Interviewer: The target is ribosomal-protein-alanine N-acetyltransferase from Reinekea.

Target sequence: MTLSLVPALASELPYLAQLSSQSLDSTLGSDALQSYLIQQALFSLHAEGQPIGLLVQQVVLDEAELIQILIDPLFCGRGFAASALTYWHRGLALQGVSRVVLEVRQTNMPALALYQRAGYQSVGMRKNYYHYADSLVDAWVMALNLPAGPQGA

Starting minibinder: MAEVYKELKPEEREVVAELIEEVGSPIELRDRLKELFFERGIRDAHLRHGVTQAAIRELEEKQRRAQ

Computed backbone of the complex, before any changes:
């Protein structure tokens, strides 16, 4: 299986925007995705020669934030999100990023399991932080320290 | 960059300006801004990162002028 995480192409935006609009876990509309693409913060996950997901990042100094990761429902349950994180973390380490952070609502059990398996640890909690389904939901702040690049480990 | 500050309330812009004068490093500025965003309920990632990048740029310019 050929799996890759690459900077998104403008030609992929219609597909990625549709994927985002159909997801209950995403608030990113077309304009936001276009802005992230221009900033080189939007990645496309490819499997078997086609796009199957997206990853949005922001990097400030030695730290990256995972803004969003989505897999096309037709490809869920195959470990592709975990593989995308692995490729993404390796790329970040090669760029000199030493730490990754994210925020995730505490009721998002699949995402929590994904991040825990990837080695993220909770470093904080934001009480009543997200508006979700007419209520406020707590969010975990999670972090992962990245090793020095592959040669320096 | 300066344009992104227009998305902040005047008192929030003043806090950013104070932090730029107060902190000694870009990493400290980033971390202090995270506290501001949390305290003010500023959750939008594009806004948070835009303000942070603009503020770090201002700090670095201030530090170059002091050399």
């Amino acid at each position: 299986m050929t799996l890759s995480l690459v900077p998104a192409l403008a030609s992929e935006l219609p597909y990625l925007a549709q994927l985002s609009s159909q997801s209950l876990d995403s608030t990113l509309g077309s304009d936001a995705l276009q802005s992230y693409l221009i900033q080189q913060a939007l990645f496309s996950l490819h499997a078997e020669g086609q796009p199957i997901g997206l990853l949005v990042q922001q990097v400030v100094l030695d730290e990256a934030e995972l803004i969003q990761i989505l897999i096309d429902p037709l490809f869920c349950g195959r470990g592709f999100a975990a593989s995308a994180l692995t490729y993404w973390h390796r790329g970040l380490a090669l760029q000199g990023v030493s730490r990754v952070v994210l925020e995730v609502r505490q009721t998002n059990m699949p995402a929590l399991a994904l991040y825990q398996r990837a080695g993220y640890q909770s470093v904080g909690m934001r009480k009543n932080y997200y508006h979700y389904a007419d209520s406020l939901v707590d969010a975990w702040v999670m972090a992962l320290n990245l090793p020095a690049g592959p040669q320096g480990a | 960059m300066a344009e992104v500050y227009k998305e902040l309330k005047p008192e929030e812009r003043e806090v950013v300006a104070e932090l730029i004068e107060e902190v000694g490093s870009p990493i400290e500025l980033r971390d202090r801004l995270k506290e501001l965003f949390f305290e003010r309920g500023i959750r939008d990632a594009h806004l948070r990162h835009g303000v942070t990048q603009a503020a770090i740029r201002e700090l670095e310019e201030k530090q170059r002028r002091a050399q």

Designer: All structures and outcomes here are computed, and none is confirmed by experiment.

Interviewer: Binder I27, in helix 3, rests against the target's L61. True or false: I27K is predicted to bind less tightly than the starting design.

Designer: False; it is predicted to bind more tightly and becomes the working design. Lysine keeps the L61 contact and adds a salt bridge to target D62, so it probably suits a loop that is both greasy and acidic. Elsewhere, binder H46 settles against target Y36, while binder H49 lets go of target E65.

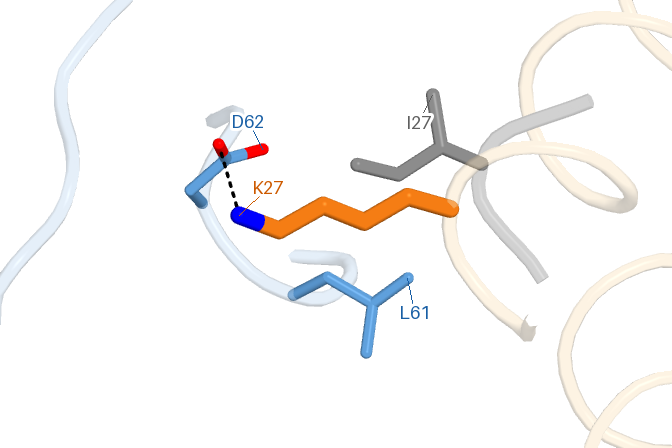
I27K beside target L61 and D62, with the old side chain gray, the new one orange and target residues blue. The close-ups each come from a single predicted structure, whose polar contacts are dashed; some don't hold up in repeat predictions, and the text doesn't count them.

Interviewer: Binder K34 pairs with target E63, F38 lies against target R126, and Q53 grazes target V59 and V60. True or false: K34L, F38Y and Q53H together change predicted binding very little.

Designer: False; it deteriorates sharply. Y38 still meets R126, and H53 touches V60 and hydrogen-bonds to the V59 backbone, but L34 has no stable partner. The missing salt bridge is a plausible cause, though the mutations aren't tested separately.

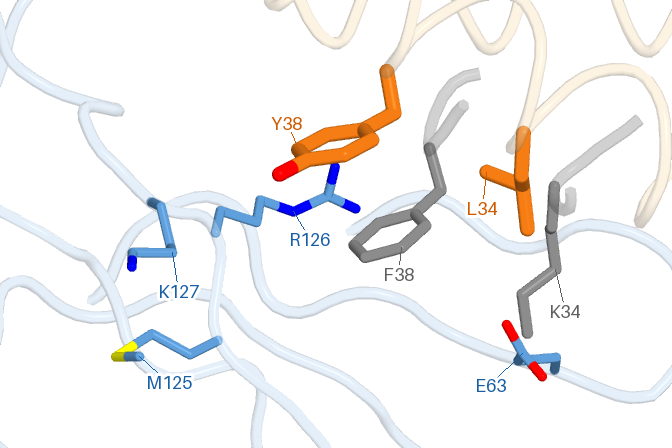
F38Y and K34L with target E63, M125, R126 and K127.

Interviewer: Binder K27 and R30 both pair with target D62, and R30 also hydrogen-bonds to the target's V60 backbone. A45 only brushes target Y36 and I67. Is K27M with R30M and A45V expected to increase affinity?

Designer: No; a large decrease is expected, and the binder has no reliable placement. Methionine is long but uncharged, so leaving D62 without these partners may be the trouble, although A45V could contribute.

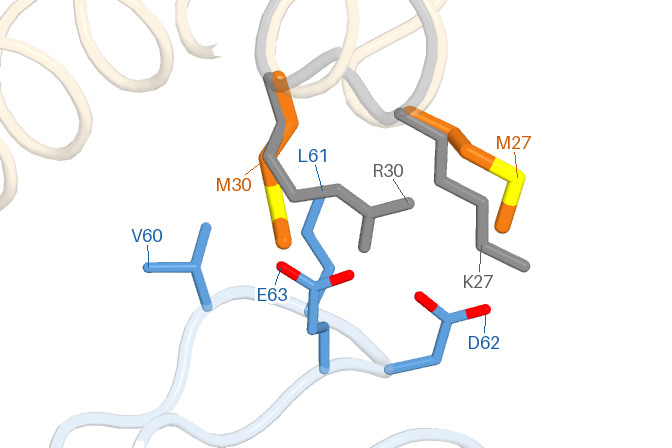
R30M and K27M overlaid on the working design's pose, near target V60 through E63.

Interviewer: Is K27P with R30M and F38L a predicted improvement? Those binder positions touch the target's V60 to D62 stretch and R126.

Designer: No, it's a big step backward, with no dependable pose. The same positive charges disappear, and proline may disturb helix 3, but I can't divide the blame.

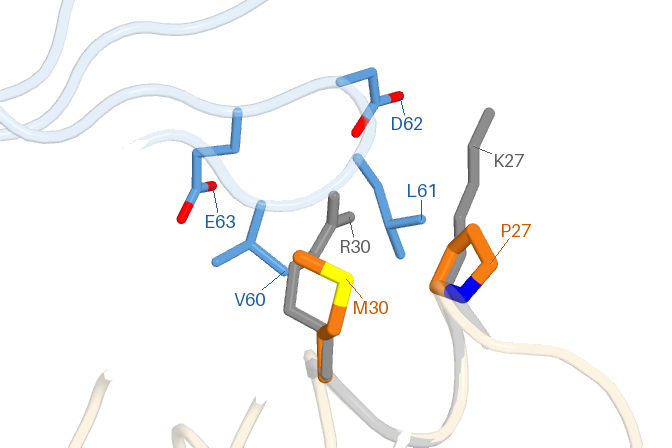
R30M and K27P overlaid on the working design's pose, beside target V60 through E63.

Interviewer: Binder I56, in helix 4, leans on target L61. True or false: I56R is predicted to bind less tightly than the working design.

Designer: True, far less tightly. Arginine still touches L61, while binder H46 trades packing on target Y36 for a hydrogen bond to target S35. A flexible, charged side chain is probably a poor substitute for isoleucine against leucine.

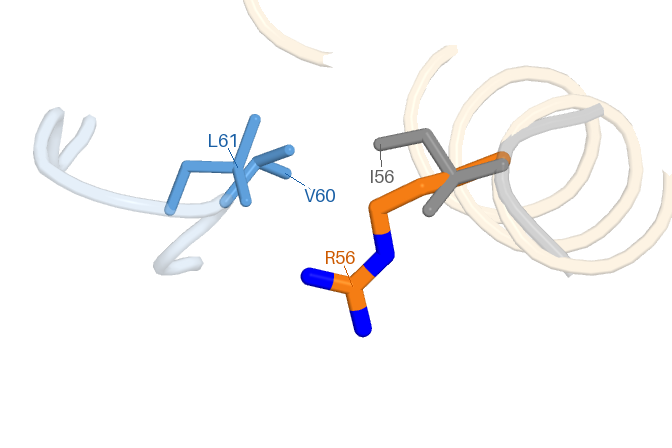
I56R next to target V60 and L61.

Interviewer: Binder R30 contacts target V60, including its backbone, and pairs with D62. True or false: R30K changes predicted binding very little.

Designer: False; it falls steeply. Lysine touches V60 but makes neither the hydrogen bond nor the salt bridge, and binder T52 and I56 lose their packing on target V60 and L61. Charge alone seems insufficient; arginine's broad tip can bridge backbone and acid at once.

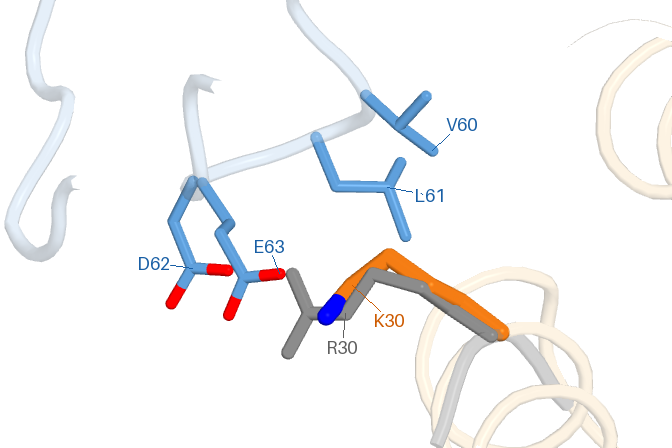
R30K with target V60, L61, D62 and E63.

Interviewer: Binder Q53 only skims target V59 and V60. Is Q53L expected to increase affinity?

Designer: No; essentially no change is expected, so glutamine stays. Leucine gains packing on V60 while binder H46 loses its packing on target Y36, and the two might cancel.

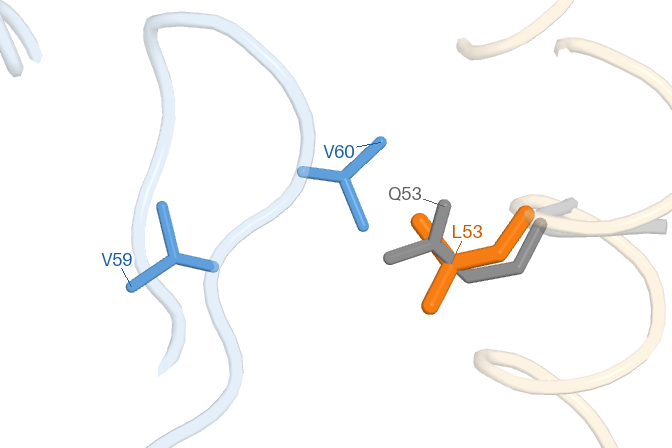
Q53L alongside target V59 and V60.

Interviewer: Back to binder I56, against target L61. Is I56V a predicted improvement?

Designer: No, it's a step backward, though a smaller one than arginine. Valine hardly reaches V60 and L61, and hydrogen bonds gained from binder H46 to target S35 and binder H49 to target E65 don't compensate. The position seems to need both nonpolar character and reach.

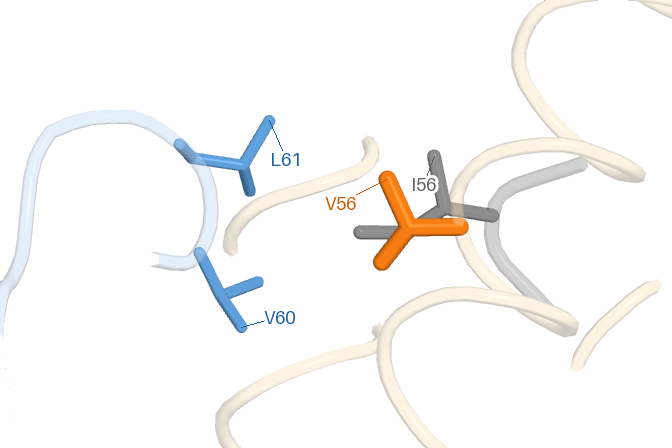
I56V near target V60 and L61.

Interviewer: Binder H46, in helix 4, lies against target Y36 and hydrogen-bonds to it. True or false: H46Q is predicted to bind less tightly.

Designer: False; the prediction is tighter binding, and this mutant becomes the working design. Glutamine keeps the Y36 packing and hydrogen-bonds to target S35 instead. Its flexible, neutral side chain may fit this target helix better than a rigid ring.

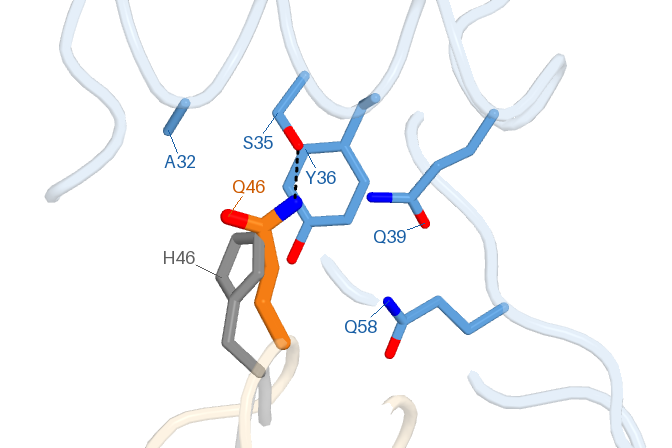
H46Q among target A32, S35, Y36, Q39 and Q58.

Interviewer: So binder Q46 now engages target S35 and Y36. True or false: Q46L changes predicted binding very little.

Designer: True, and glutamine is kept. Leucine gives up the hydrogen bond but nestles against target A32, S35 and Y36. Extra packing apparently makes up for the polar contact.

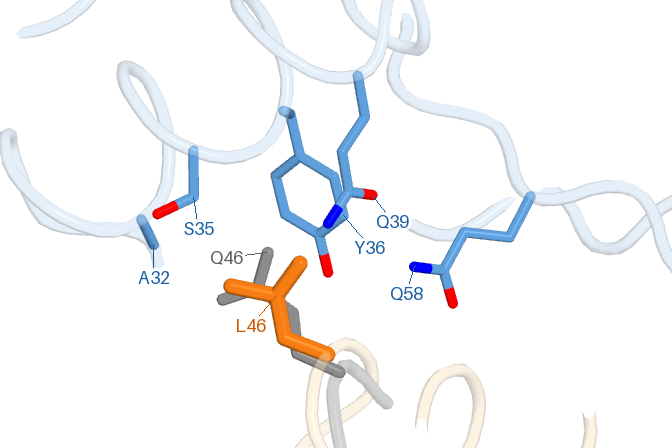
Q46L among target A32, S35, Y36, Q39 and Q58.

Interviewer: Binder R48, also in helix 4, forms a salt bridge with E65 on a target strand. Is R48Y expected to increase affinity?

Designer: No; a large drop is expected, and the complex has no trustworthy arrangement. Tyrosine can donate a hydrogen bond but lacks the positive charge that E65 probably needs.

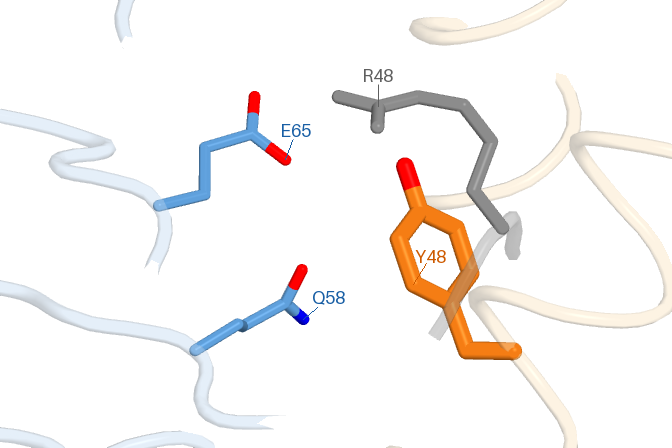
R48Y with target Q58 and E65.

Interviewer: Is R48L, replacing that same partner of target E65, a predicted improvement?

Designer: No, it's a major setback, with the binder's position uncertain. Leucine favors helices but offers an acid nothing to pair with.

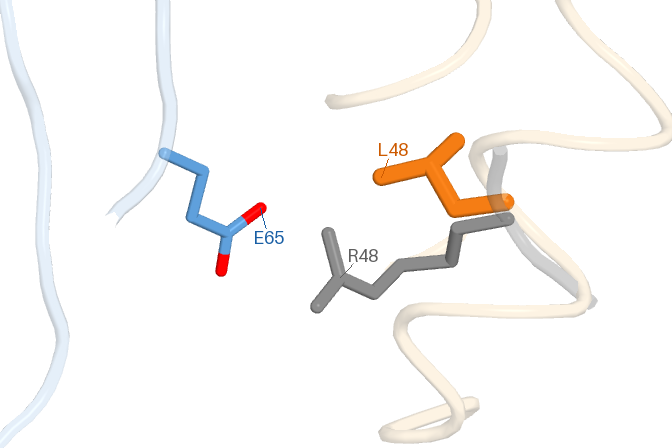
R48L overlaid on the working design's pose, near target E65.

Interviewer: True or false: R48M, with a longer side chain where arginine meets target E65, is predicted to bind less tightly than the working design.

Designer: True, by a wide margin, and no convincing pose emerges. Aromatic, branched and unbranched replacements all fare badly, which points to the lost charge.

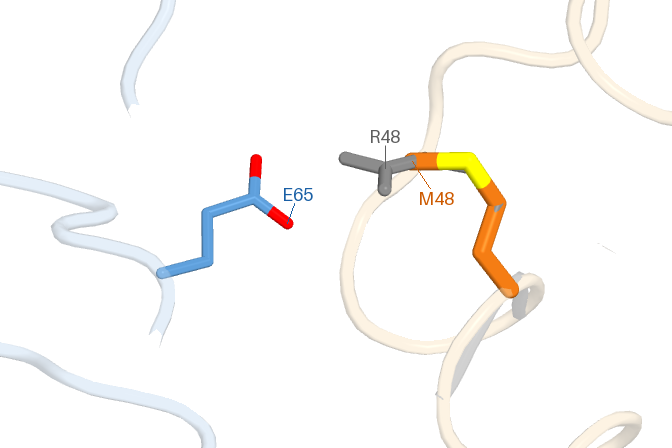
R48M overlaid on the working design's pose, beside target E65.

Interviewer: Binder R30 holds target V60 and D62, Q46 meets S35 and Y36, and R48 pairs with E65. True or false: R30L with Q46N and R48M changes predicted binding very little.

Designer: False; it deteriorates greatly, and the pose is unresolved. R48M does that alone, so this mutant says little about the other mutations.

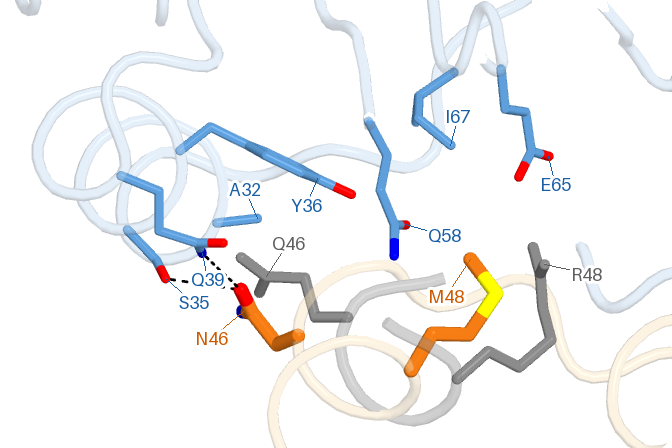
Q46N and R48M with target residues including S35, Y36, Q58 and E65.

Interviewer: Is Q46E, at the binder's contact with target S35 and Y36, expected to increase affinity?

Designer: No; a steep decrease is expected, with no reliable docking. Glutamate is shaped like glutamine, and neutral leucine is tolerated, so charge is the likely problem. Tucking an acid against this largely uncharged patch may cost too much.

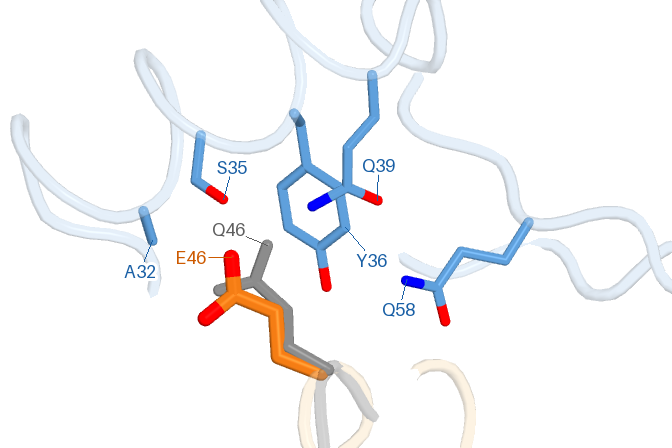
Q46E overlaid on the working design's pose, near target S35, Y36 and Q39.

Interviewer: Binder P26 touches target L61, and F38 touches R126. R43, in a binder loop, lies on target Y129 and hydrogen-bonds to its backbone. Is P26D with F38Y and R43F a predicted improvement?

Designer: No, it's far worse, without a credible pose. Phenylalanine's side chain can't make that hydrogen bond, and aspartate brings negative charge toward an acidic loop. Either might matter, but no mutation is isolated.

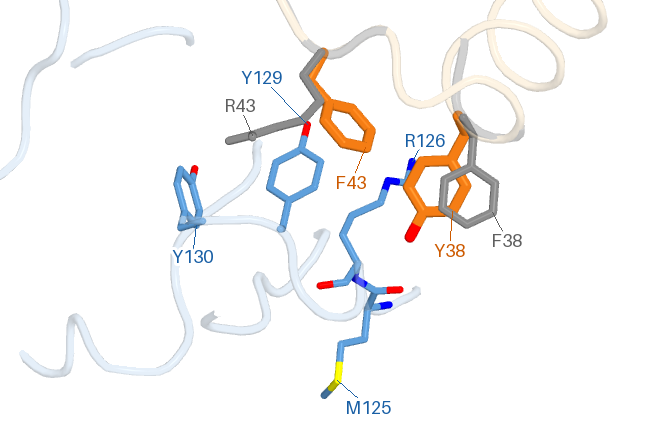
F38Y and R43F overlaid on the working design's pose, with target M125, R126, Y129 and Y130.

Interviewer: In binder helix 4, A45 rests on target I67, H49 rests on Q58, and Q53 skims V59 and V60. True or false: A45P with H49Y and Q53M is predicted to bind less tightly.

Designer: False; tighter binding is predicted, and all three enter the working design. P45 keeps I67 and hydrogen-bonds through its backbone to Q58. Y49 covers Q58 and V60, M53 meets V60, and binder Q46 gains hydrogen bonds to target Q39 and Q58. Proline often suits the start of a helix, and fuller coverage of V60 may help, but the credit belongs to the combination.

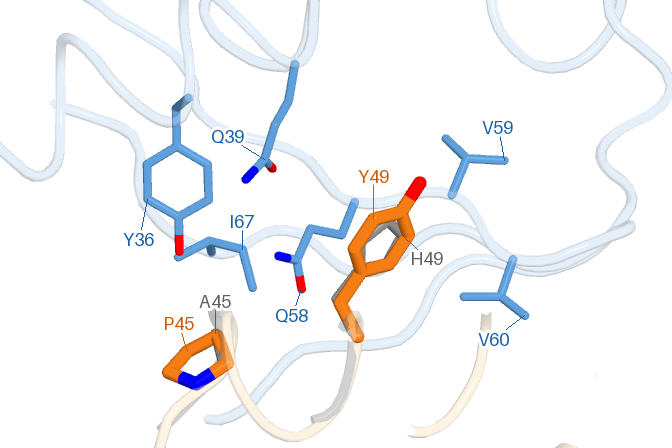
H49Y and A45P with target Y36, Q39, Q58, V59, V60 and I67.

Interviewer: Binder F38, in helix 3, lies against target R126. True or false: F38L changes predicted binding very little.

Designer: True, so phenylalanine stays. Leucine also sits against R126, suggesting that an aromatic ring is optional. Binder D31 no longer lies close to the like-charged target E63, with no evident net benefit.

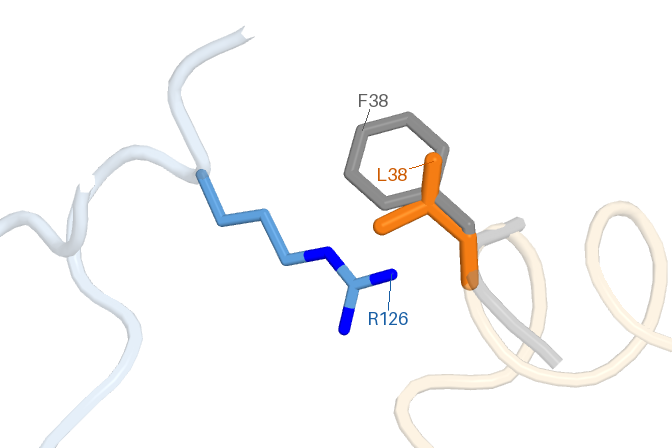
F38L against target R126.

Interviewer: Binder R30 still links the target's V60 backbone and D62. Is R30L expected to increase affinity?

Designer: No; a decrease is expected. Leucine contacts target V60 and L61 but loses the hydrogen bond and salt bridge, and binder K27 stops packing on L61 and D62. As with lysine, those polar links seem hard to replace. The drop is smaller than for R30K, but the working design has changed since.

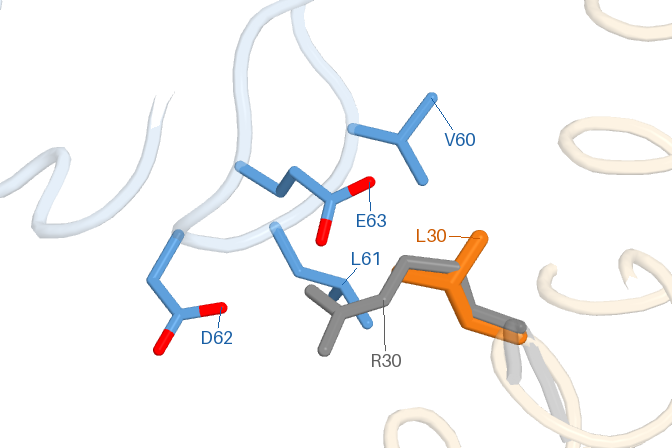
R30L with target V60, L61, D62 and E63.

Interviewer: Which design comes out best overall?

Designer: The one carrying I27K, A45P, H46Q, H49Y and Q53M. It has a confidently modelled interface and is predicted to bind far better than the start.

Final sequence: MAEVYKELKPEEREVVAELIEEVGSPKELRDRLKELFFERGIRDPQLRYGVTMAAIRELEEKQRRAQ

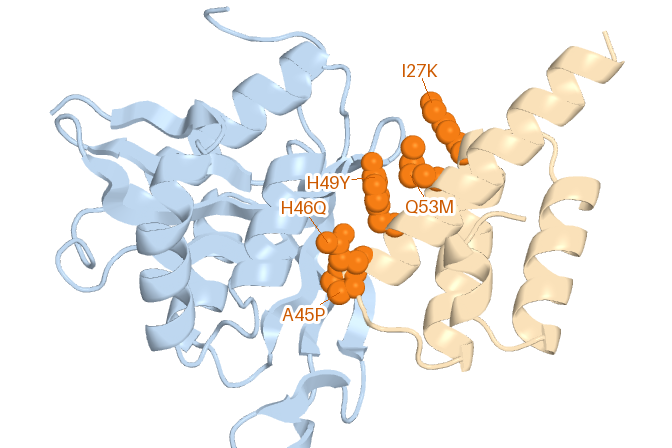
The final complex, with the target pale blue, the binder pale orange and side chains that differ from the start as orange spheres.

Interviewer: What does this target want from a binder?

Designer: The predictions favor positive charges facing its acids: arginine at binder position 48 for target E65, arginine at 30 for D62 and the V60 backbone, and lysine at 27 for D62. Binder K34 against target E63 and R43 against Y129 look worth keeping, though they change only in combinations.

They also favor nonpolar cover for target V60 and L61, with isoleucine at binder 56 and, as a set, P45, Y49 and M53. Binder 46 does best with neutral glutamine or leucine against target S35 and Y36, and 38 accepts phenylalanine or leucine. They argue against replacing arginine 30 or 48, shortening or charging 56, and placing an acid at 46.